Engineer: The target is a helix-turn-helix type 11 domain-containing protein from Pseudomonadota.

Target sequence: MTQQQFIFPEPKRDTLGSIVLFHLSRDHKGRTKGIKAGLLAVTTGIHERTLRTVISKLREEGVPVVGAPETGYYIAQTADELEECCAFLRSRAMHSLSIEARLRKVPLPALLGQLNLNT

Starting 77-residue minibinder: QRRDLTEAEFDELRSQLERIVSEAIRRNEEYRSPPGIRRLRNQTVDAYAFAFGISDADRRRLKRVLRPALERLLAAQ

Here is the predicted structure of the unmutated complex.
């Protein structure tokens, strides 16, 4: 059984992103190895508010950082963990589309159908 | 690309890392043992060395110079 190759070693222009990625990749892979945001902030020397921004940017770059209150942050290692990360992102996208549908005064299913027709 | 630090850069980074690791030790009992301090020091130095592209020589030197200060902190708890 072959372990999944992790996204590492491209140094990023964002130094804070590189620090966090290295830290997570070394010790915090998998659901049972998550680190709470407060402890991650202390061990990296990055303020917790900044840490959230850094994590968001890592996700934009394709790093599968999963975050939940129960587990803390970890890098996904399995298909199920990757799906959890993607489901979180999908939920945020659907929330934004729900807001757009409300502003346009249409049901969300109608807005989603309209987007499909335009693509 | 890896680079060597000037002595001014080295001292600034050493000071920052000492502060970070010291604060982590003070806040978290799991790091208040010789193996815990060694792991935390190595983890933090290695992450910053990677992020700043620091030579292996300076990375190892950072670990060496941080060791006595952290051992004193542990002893003074």
């Amino acid at each position: 059984m072959t372990q999944q190759q992790f996204i590492f070693p491209e140094p990023k222009r964002d130094t804070l992103g590189s620090i966090v990625l290295f830290h997570l990749s070394r010790d915090h892979k998998g659901r049972t190895k998550g680190i709470k945001a407060g402890l991650l902030a202390v061990t990296t020397g990055i303020h917790e508010r900044t840490l959230r921004t850094v994590i968001s940017k890592l996700r934009e770059e394709g790093v599968p950082v999963v975050g939940a209150p129960e587990t803390g942050y970890y890098i996904a290692q399995t298909a199920d963990e990757l799906e959890e990360c993607c489901a979180f992102l999908r939920s945020r996208a659907m929330h934004s589309l729900s807001i757009e549908a409300r502003l346009r005064k249409v049901p969300l299913p109608a807005l989603l159908g309209q987007l499909n027709l335009n693509t | 690309q890896r680079r060597d630090l000037t002595e001014a850069e080295f001292d600034e980074l050493r000071s920052q890392l000492e502060r970070i690791v010291s604060e982590a030790i003070r806040r978290n009992e799991e790091y208040r043992s010789p193996p815990g301090i060694r792991r935390l020091r190595n983890q933090t130095v290695d992450a910053y060395a990677f992020a700043f592209g620091i030579s292996d020589a300076d990375r190892r030197r950072l670990k060496r110079v941080l060791r006595p200060a952290l051992e004193r902190l542990l002893a003074a708890q």

What is the site like?

Analyst: It is mostly helical. The binder's second helix lies across target Ile19 and Phe22, with target Arg26 offering a positive charge. Its first helix and the following loop cover target Leu39, Val42, Thr43 and Gly45. All structures and binding effects here are computer predictions, not measurements.

Engineer: How do Ile20Leu and Phe52His fare together? Binder Ile20, in the first helix, touches target Gly45, and Phe52, in the second, touches target Thr15.

Analyst: The variant underperforms the parent sequence in silico and is dropped. It has no reliable pose, so its contacts are unknown. Altered branching or the more polar histidine could be responsible.

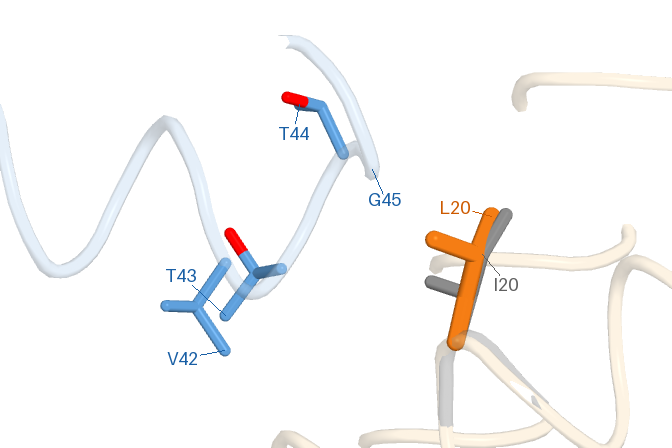
Ile20Leu near target Val42 to Gly45, with the old side chain gray, the new one orange and target residues blue. Only one of the repeated predictions is pictured each time, with dashes for its possible hydrogen bonds; the text counts only contacts that most of the models share.

Engineer: What about Tyr48Ile? This second-helix tyrosine rests on target Ile19 and hydrogen-bonds to the backbone of target Thr44.

Analyst: It underperforms in silico, with no dependable placement. Isoleucine is hydrophobic but shorter and has no hydroxyl, so the ring, the hydrogen bond or both probably matter.

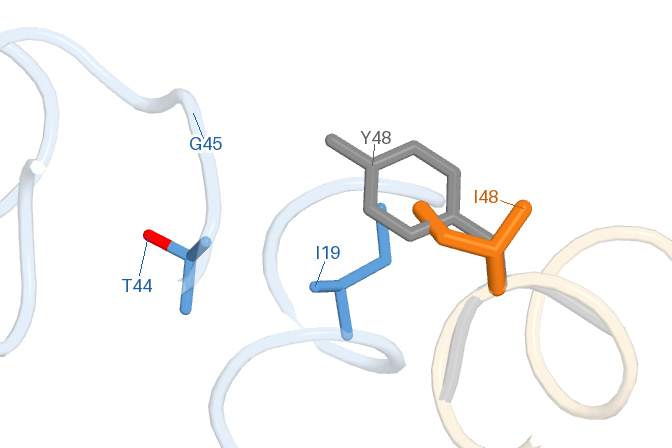
Tyr48Ile with target Ile19, Thr44 and Gly45.

Engineer: And Glu30Tyr with Asp46Ala? Glu30 in the binder's loop grazes target Leu39. Asp46 in its second helix touches target Phe22 and forms a salt bridge with target Arg26.

Analyst: This pair underperforms in silico, and its pose is uncertain. Alanine cannot form the salt bridge, a plausible cost, though the tyrosine may contribute.

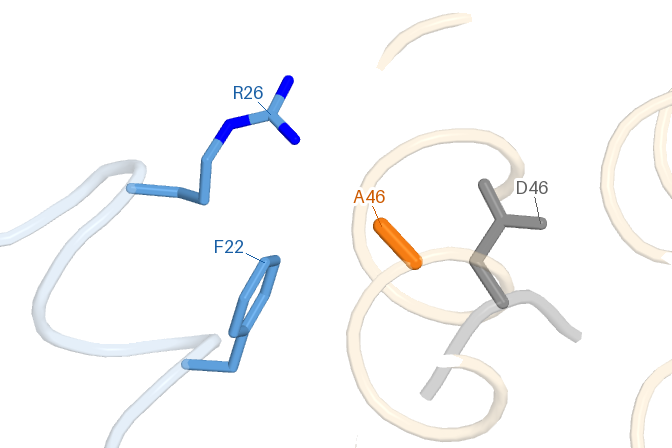
Asp46Ala with target Phe22 and Arg26.

Engineer: What do Ala24Val and Phe52Met do? Ala24 in the binder's first helix brushes target Val42, while binder Phe52 meets target Thr15.

Analyst: They underperform the parent sequence in silico. Without a trustworthy structure, I cannot distinguish crowding by valine from loss of the aromatic ring.

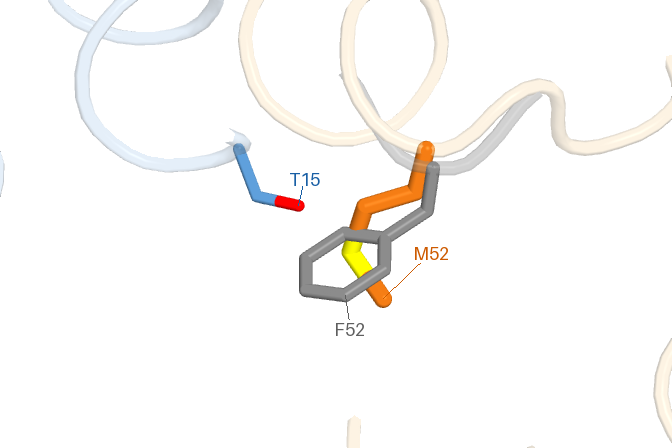
Phe52Met with target Thr15.

Engineer: How about Asn28Phe with Phe52Leu? Asn28 in the binder's loop lies against target Leu39, and binder Phe52 against target Thr15.

Analyst: The variant outperforms in silico and becomes the parent sequence. Binder Phe28 covers target Leu39 and Val42, and binder Leu52 meets Phe8 in a target loop. Binder Leu5, Glu12 and Glu23 gain contacts with target Phe8, Ile7 and Val42, respectively. Both new side chains find hydrophobic partners, which probably helps, but neither can take sole credit.

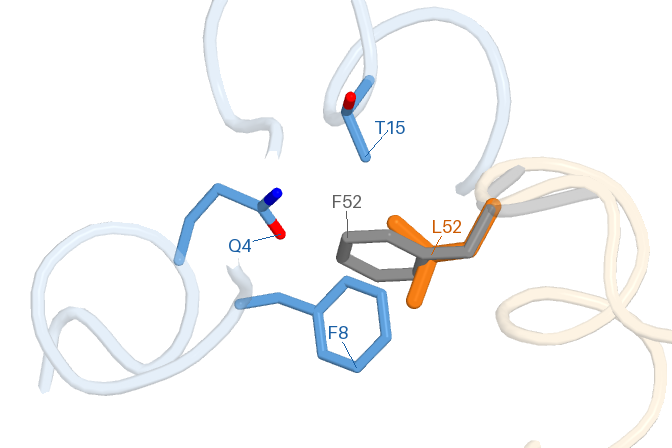
Phe52Leu with target Gln4, Phe8 and Thr15.

Engineer: What happens with Glu12Arg and Asp46Asn? Glu12 in the binder's first helix touches target Ile7, and binder Asp46 sits against target Phe22 while pairing with target Arg26.

Analyst: They underperform in silico by a wide margin, with no reliable pose. Asparagine keeps roughly aspartate's shape without its charge, which may point to the salt bridge, but the charge reversal at binder position 12 could also hurt.

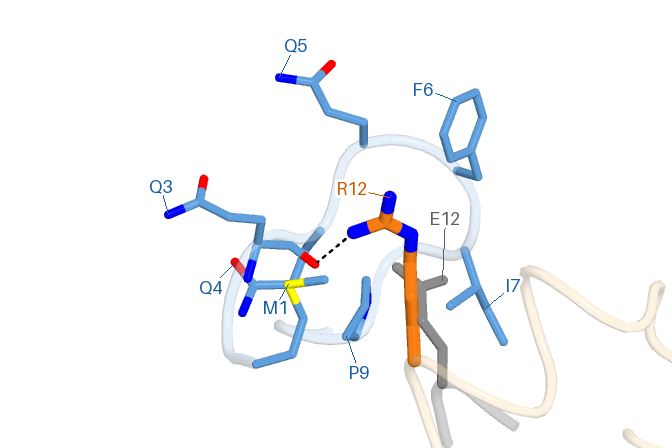
Glu12Arg with target residues including Gln5, Phe6 and Ile7.

Engineer: And Ile20Ala with Ala51Ile? Binder Ile20 contacts target Thr43 and Gly45, and Ala51 in the second helix sits against target Ser18 and Ile19.

Analyst: The variant underperforms heavily in silico and cannot be placed with confidence. Shrinking the isoleucine may leave a gap, while enlarging the alanine may push the target helix away.

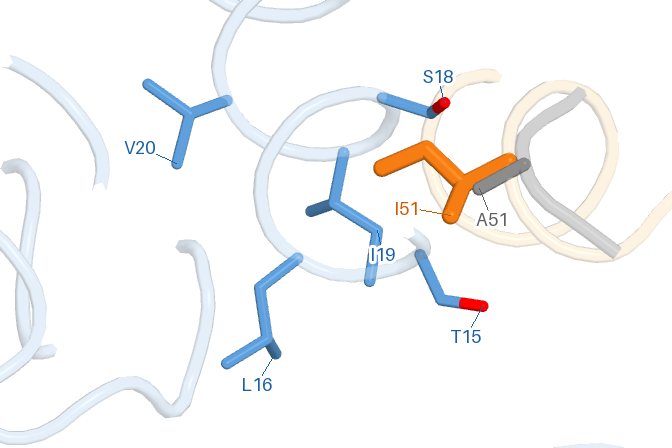
Ala51Ile with target residues including Thr15, Ser18 and Ile19.

Engineer: What does Tyr48Ala do? The binder's tyrosine still meets target Ile19 and bonds to the backbone of target Thr44.

Analyst: In silico it greatly underperforms the parent sequence, leaving the pose unresolved. Isoleucine and alanine both lose as single substitutions, suggesting that this spot needs tyrosine's reach, its hydroxyl or both.

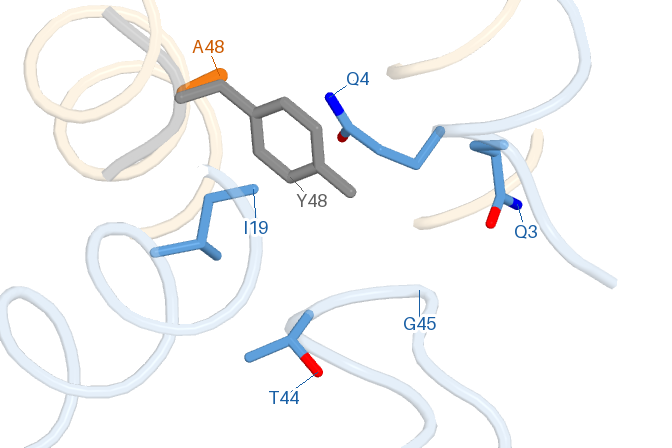
Tyr48Ala with target residues including Ile19, Thr44 and Gly45.

Engineer: How do Tyr31Phe and Thr44Val fare? Tyr31 in the binder's loop covers target Leu39 and Thr43. The binder's own Thr44, in its second helix, hydrogen-bonds to the backbone of target Thr43.

Analyst: Together they outperform in silico, and both carry forward. Binder Phe31 keeps the same partners, while binder Val44 loses the hydrogen bond and only skims target Thr43. Binder Leu5 also loses its contact with target Phe8. These contacts do not explain the gain, though less polar side chains may suit this patch.

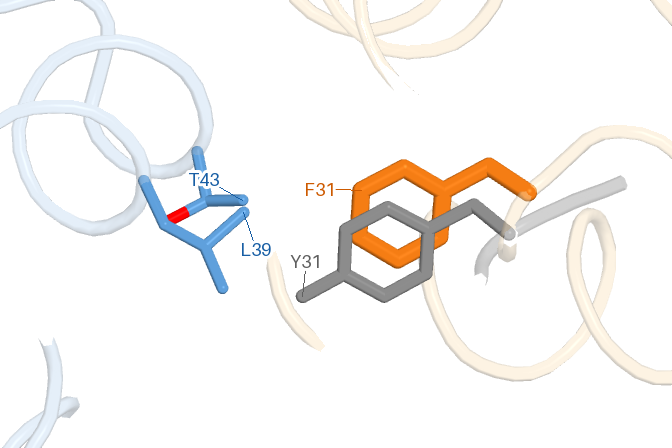
Tyr31Phe with target Leu39 and Thr43.

Engineer: What about Glu12Ala? Binder Glu12 now lies against target Ile7 and Phe8.

Analyst: This substitution outperforms in silico and joins the parent sequence. The alanine makes only glancing contact with target Phe6 and Phe8, while binder Leu52 settles back against target Phe8. Removing a charge beside a hydrophobic loop may help, as may alanine's preference for helices.

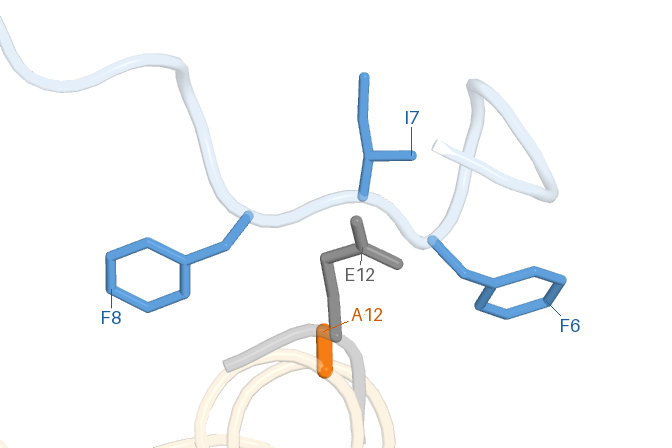
Glu12Ala with target Phe6, Ile7 and Phe8.

Engineer: And Asp46Glu with Ala51Lys? Binder Asp46 touches target Phe22 and bridges to target Arg26, and binder Ala51 faces target Ser18 and Ile19.

Analyst: The pair underperforms sharply in silico, with no credible pose. Glutamate keeps the charge but lengthens the reach, and lysine puts a long, charged chain where a methyl group fits. Either could disrupt the packing.

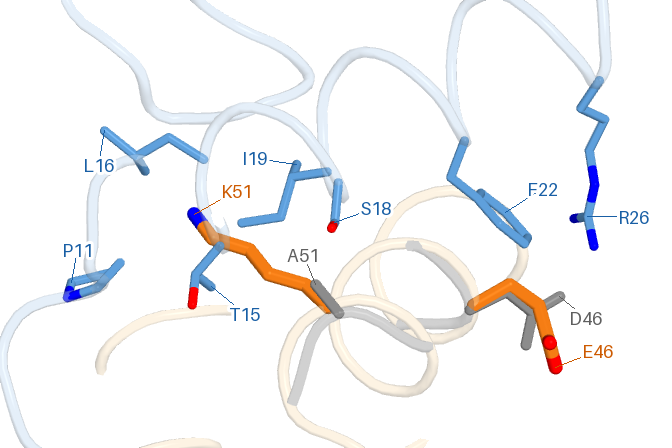
Ala51Lys and Asp46Glu with target residues including Ser18, Ile19, Phe22 and Arg26.

Engineer: What comes of Val44Glu and Phe50Tyr? Binder Val44 lightly touches target Thr43, and Phe50, also in the second helix, rests on target Ser18 and Phe22.

Analyst: This variant underperforms by a large margin in silico, and its placement is unclear. Both substitutions add polar groups, which may be costly to bury without partners, but their effects cannot be separated.

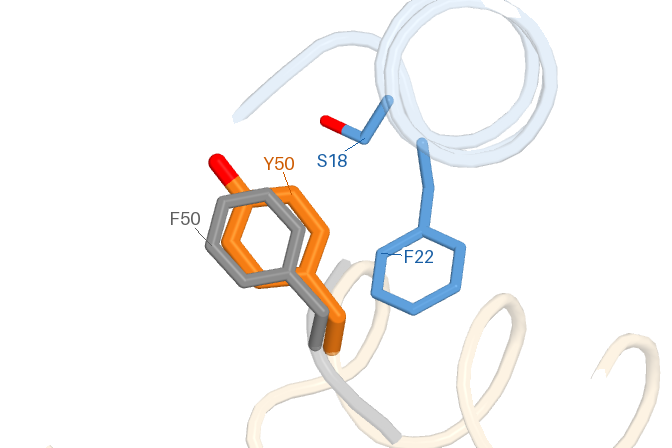
Phe50Tyr with target Ser18 and Phe22.

Engineer: How does Arg27Tyr do? Arg27 in the binder's first helix leans on target Val42.

Analyst: It greatly underperforms in silico, giving no dependable structure. Arginine's flexible chain may fit against the valine where a rigid ring cannot, or its charge may matter.

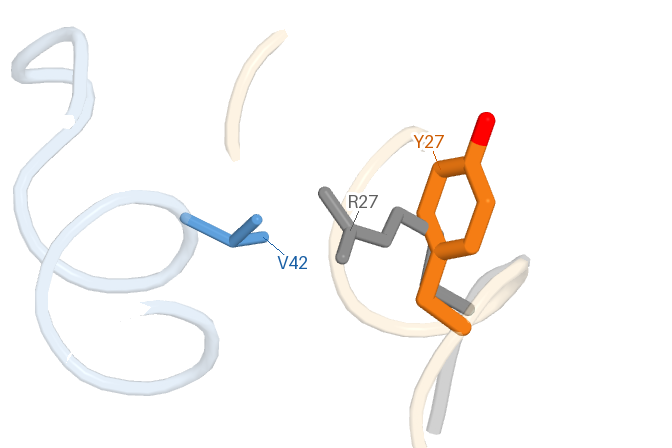
Arg27Tyr with target Val42.

Engineer: What about Glu30Gln with Ala47Ser? Binder Glu30 grazes target Leu39, and Ala47 in the second helix touches target Phe22.

Analyst: The variant outperforms in silico and becomes the parent sequence. Binder Gln30 still only brushes target Leu39, but binder Ser47 reaches both Ile19 and Phe22 on the target, and binder Ala51 adds target Thr15. Serine may fill the space more snugly while staying small, although removing the loop's charge could matter as much.

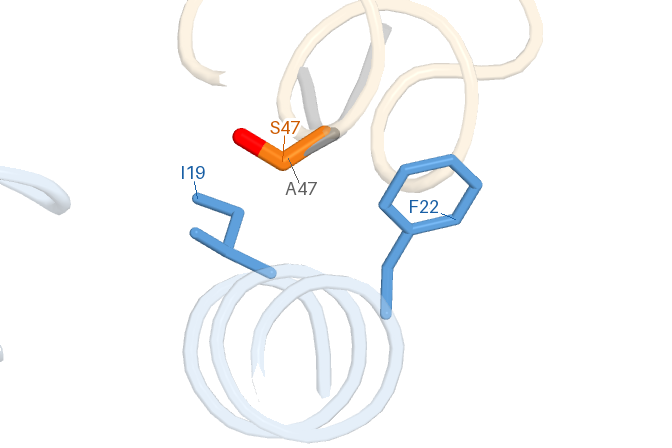
Ala47Ser with target Ile19 and Phe22.

Engineer: And Asp46Asn with Leu52Arg? Binder Asp46 contacts target Phe22 and forms the salt bridge to target Arg26, while binder Leu52 lies on target Phe8.

Analyst: They underperform severely in silico. Binder Asn46 keeps target Phe22 but loses target Arg26. Binder Arg52 leaves target Phe8, forming a salt bridge with target Asp14 and a backbone-to-backbone hydrogen bond with target Arg13. Binder Leu13 loses its hold on target Phe8 too. The new polar contacts apparently cannot replace the original salt bridge and hydrophobic packing.

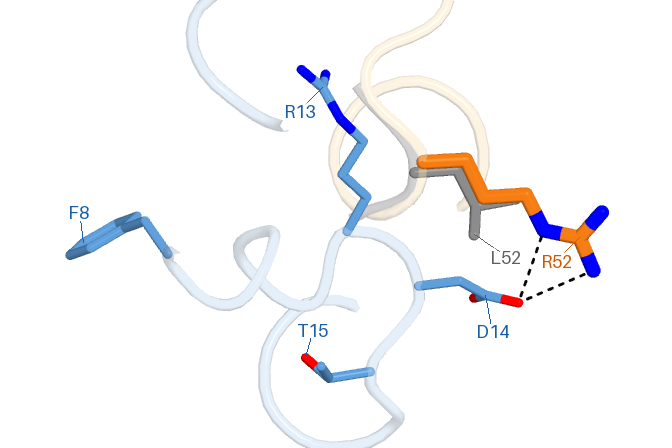
Leu52Arg with target Phe8, Arg13, Asp14 and Thr15.

Engineer: How do Ser15Ala and Gln16Arg fare? In the binder's first helix, Ser15 has no lasting contact with the target, and Gln16 just reaches target Phe8.

Analyst: The variant roughly matches the parent sequence in silico and is not kept. Binder Ala15 stays clear of the target, while binder Arg16 lies against target Phe8 and Pro11. Added contact does not necessarily improve predicted binding.

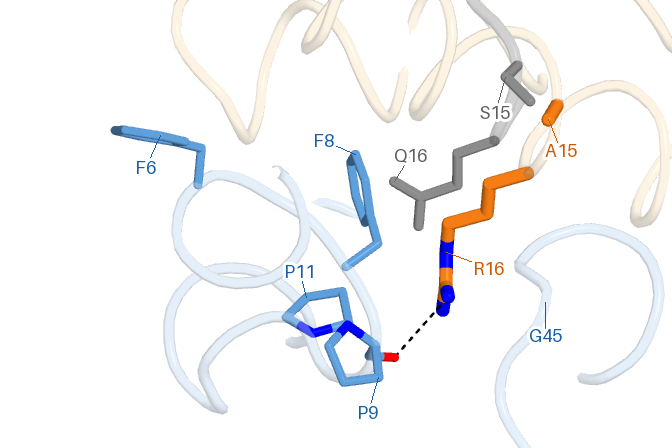
Gln16Arg and Ser15Ala with target residues including Phe8 and Pro11.

Engineer: Which design is best overall?

Analyst: The one carrying Glu12Ala, Asn28Phe, Glu30Gln, Tyr31Phe, Thr44Val, Ala47Ser and Phe52Leu. It far outperforms the starting design in silico, and its interface is predicted with confidence.

Final sequence: QRRDLTEAEFDALRSQLERIVSEAIRRFEQFRSPPGIRRLRNQVVDSYAFALGISDADRRRLKRVLRPALERLLAAQ

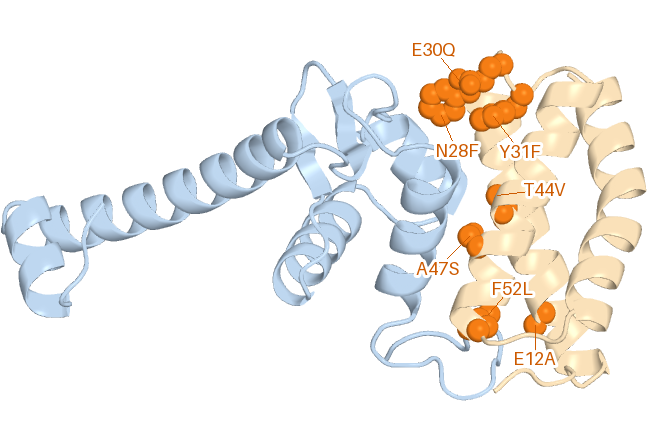
The final complex, with the target pale blue, the binder pale orange and side chains that differ from the start as orange spheres.

Engineer: So what does this target want from a binder?

Analyst: The predictions favor hydrophobic cover for target Leu39, Val42 and Thr43, supplied by binder Phe28, Phe31, Ile20 and Leu40, with binder Arg27 alongside. At target Phe8 they favor nonpolar partners, binder Leu13 and Leu52, with a small, uncharged residue at binder position 12.

Along the binder's second helix, they favor Tyr48 for reaching both target Ile19 and the backbone of target Thr44, a short acid at position 46 opposite target Arg26, and Phe50 against target Phe22. Small side chains at binder positions 47 and 51 appear to suit the close approach to the target helix.

The clearest things to avoid are smaller aliphatic replacements for binder Tyr48 and tyrosine in place of binder Arg27, since each lowers predicted binding alone. With less certainty, because the evidence comes from paired substitutions, the predictions also disfavor changing binder Ile20 or Asp46, enlarging Ala51, adding a hydroxyl to Phe50, or placing a charge at binder position 44 or 52.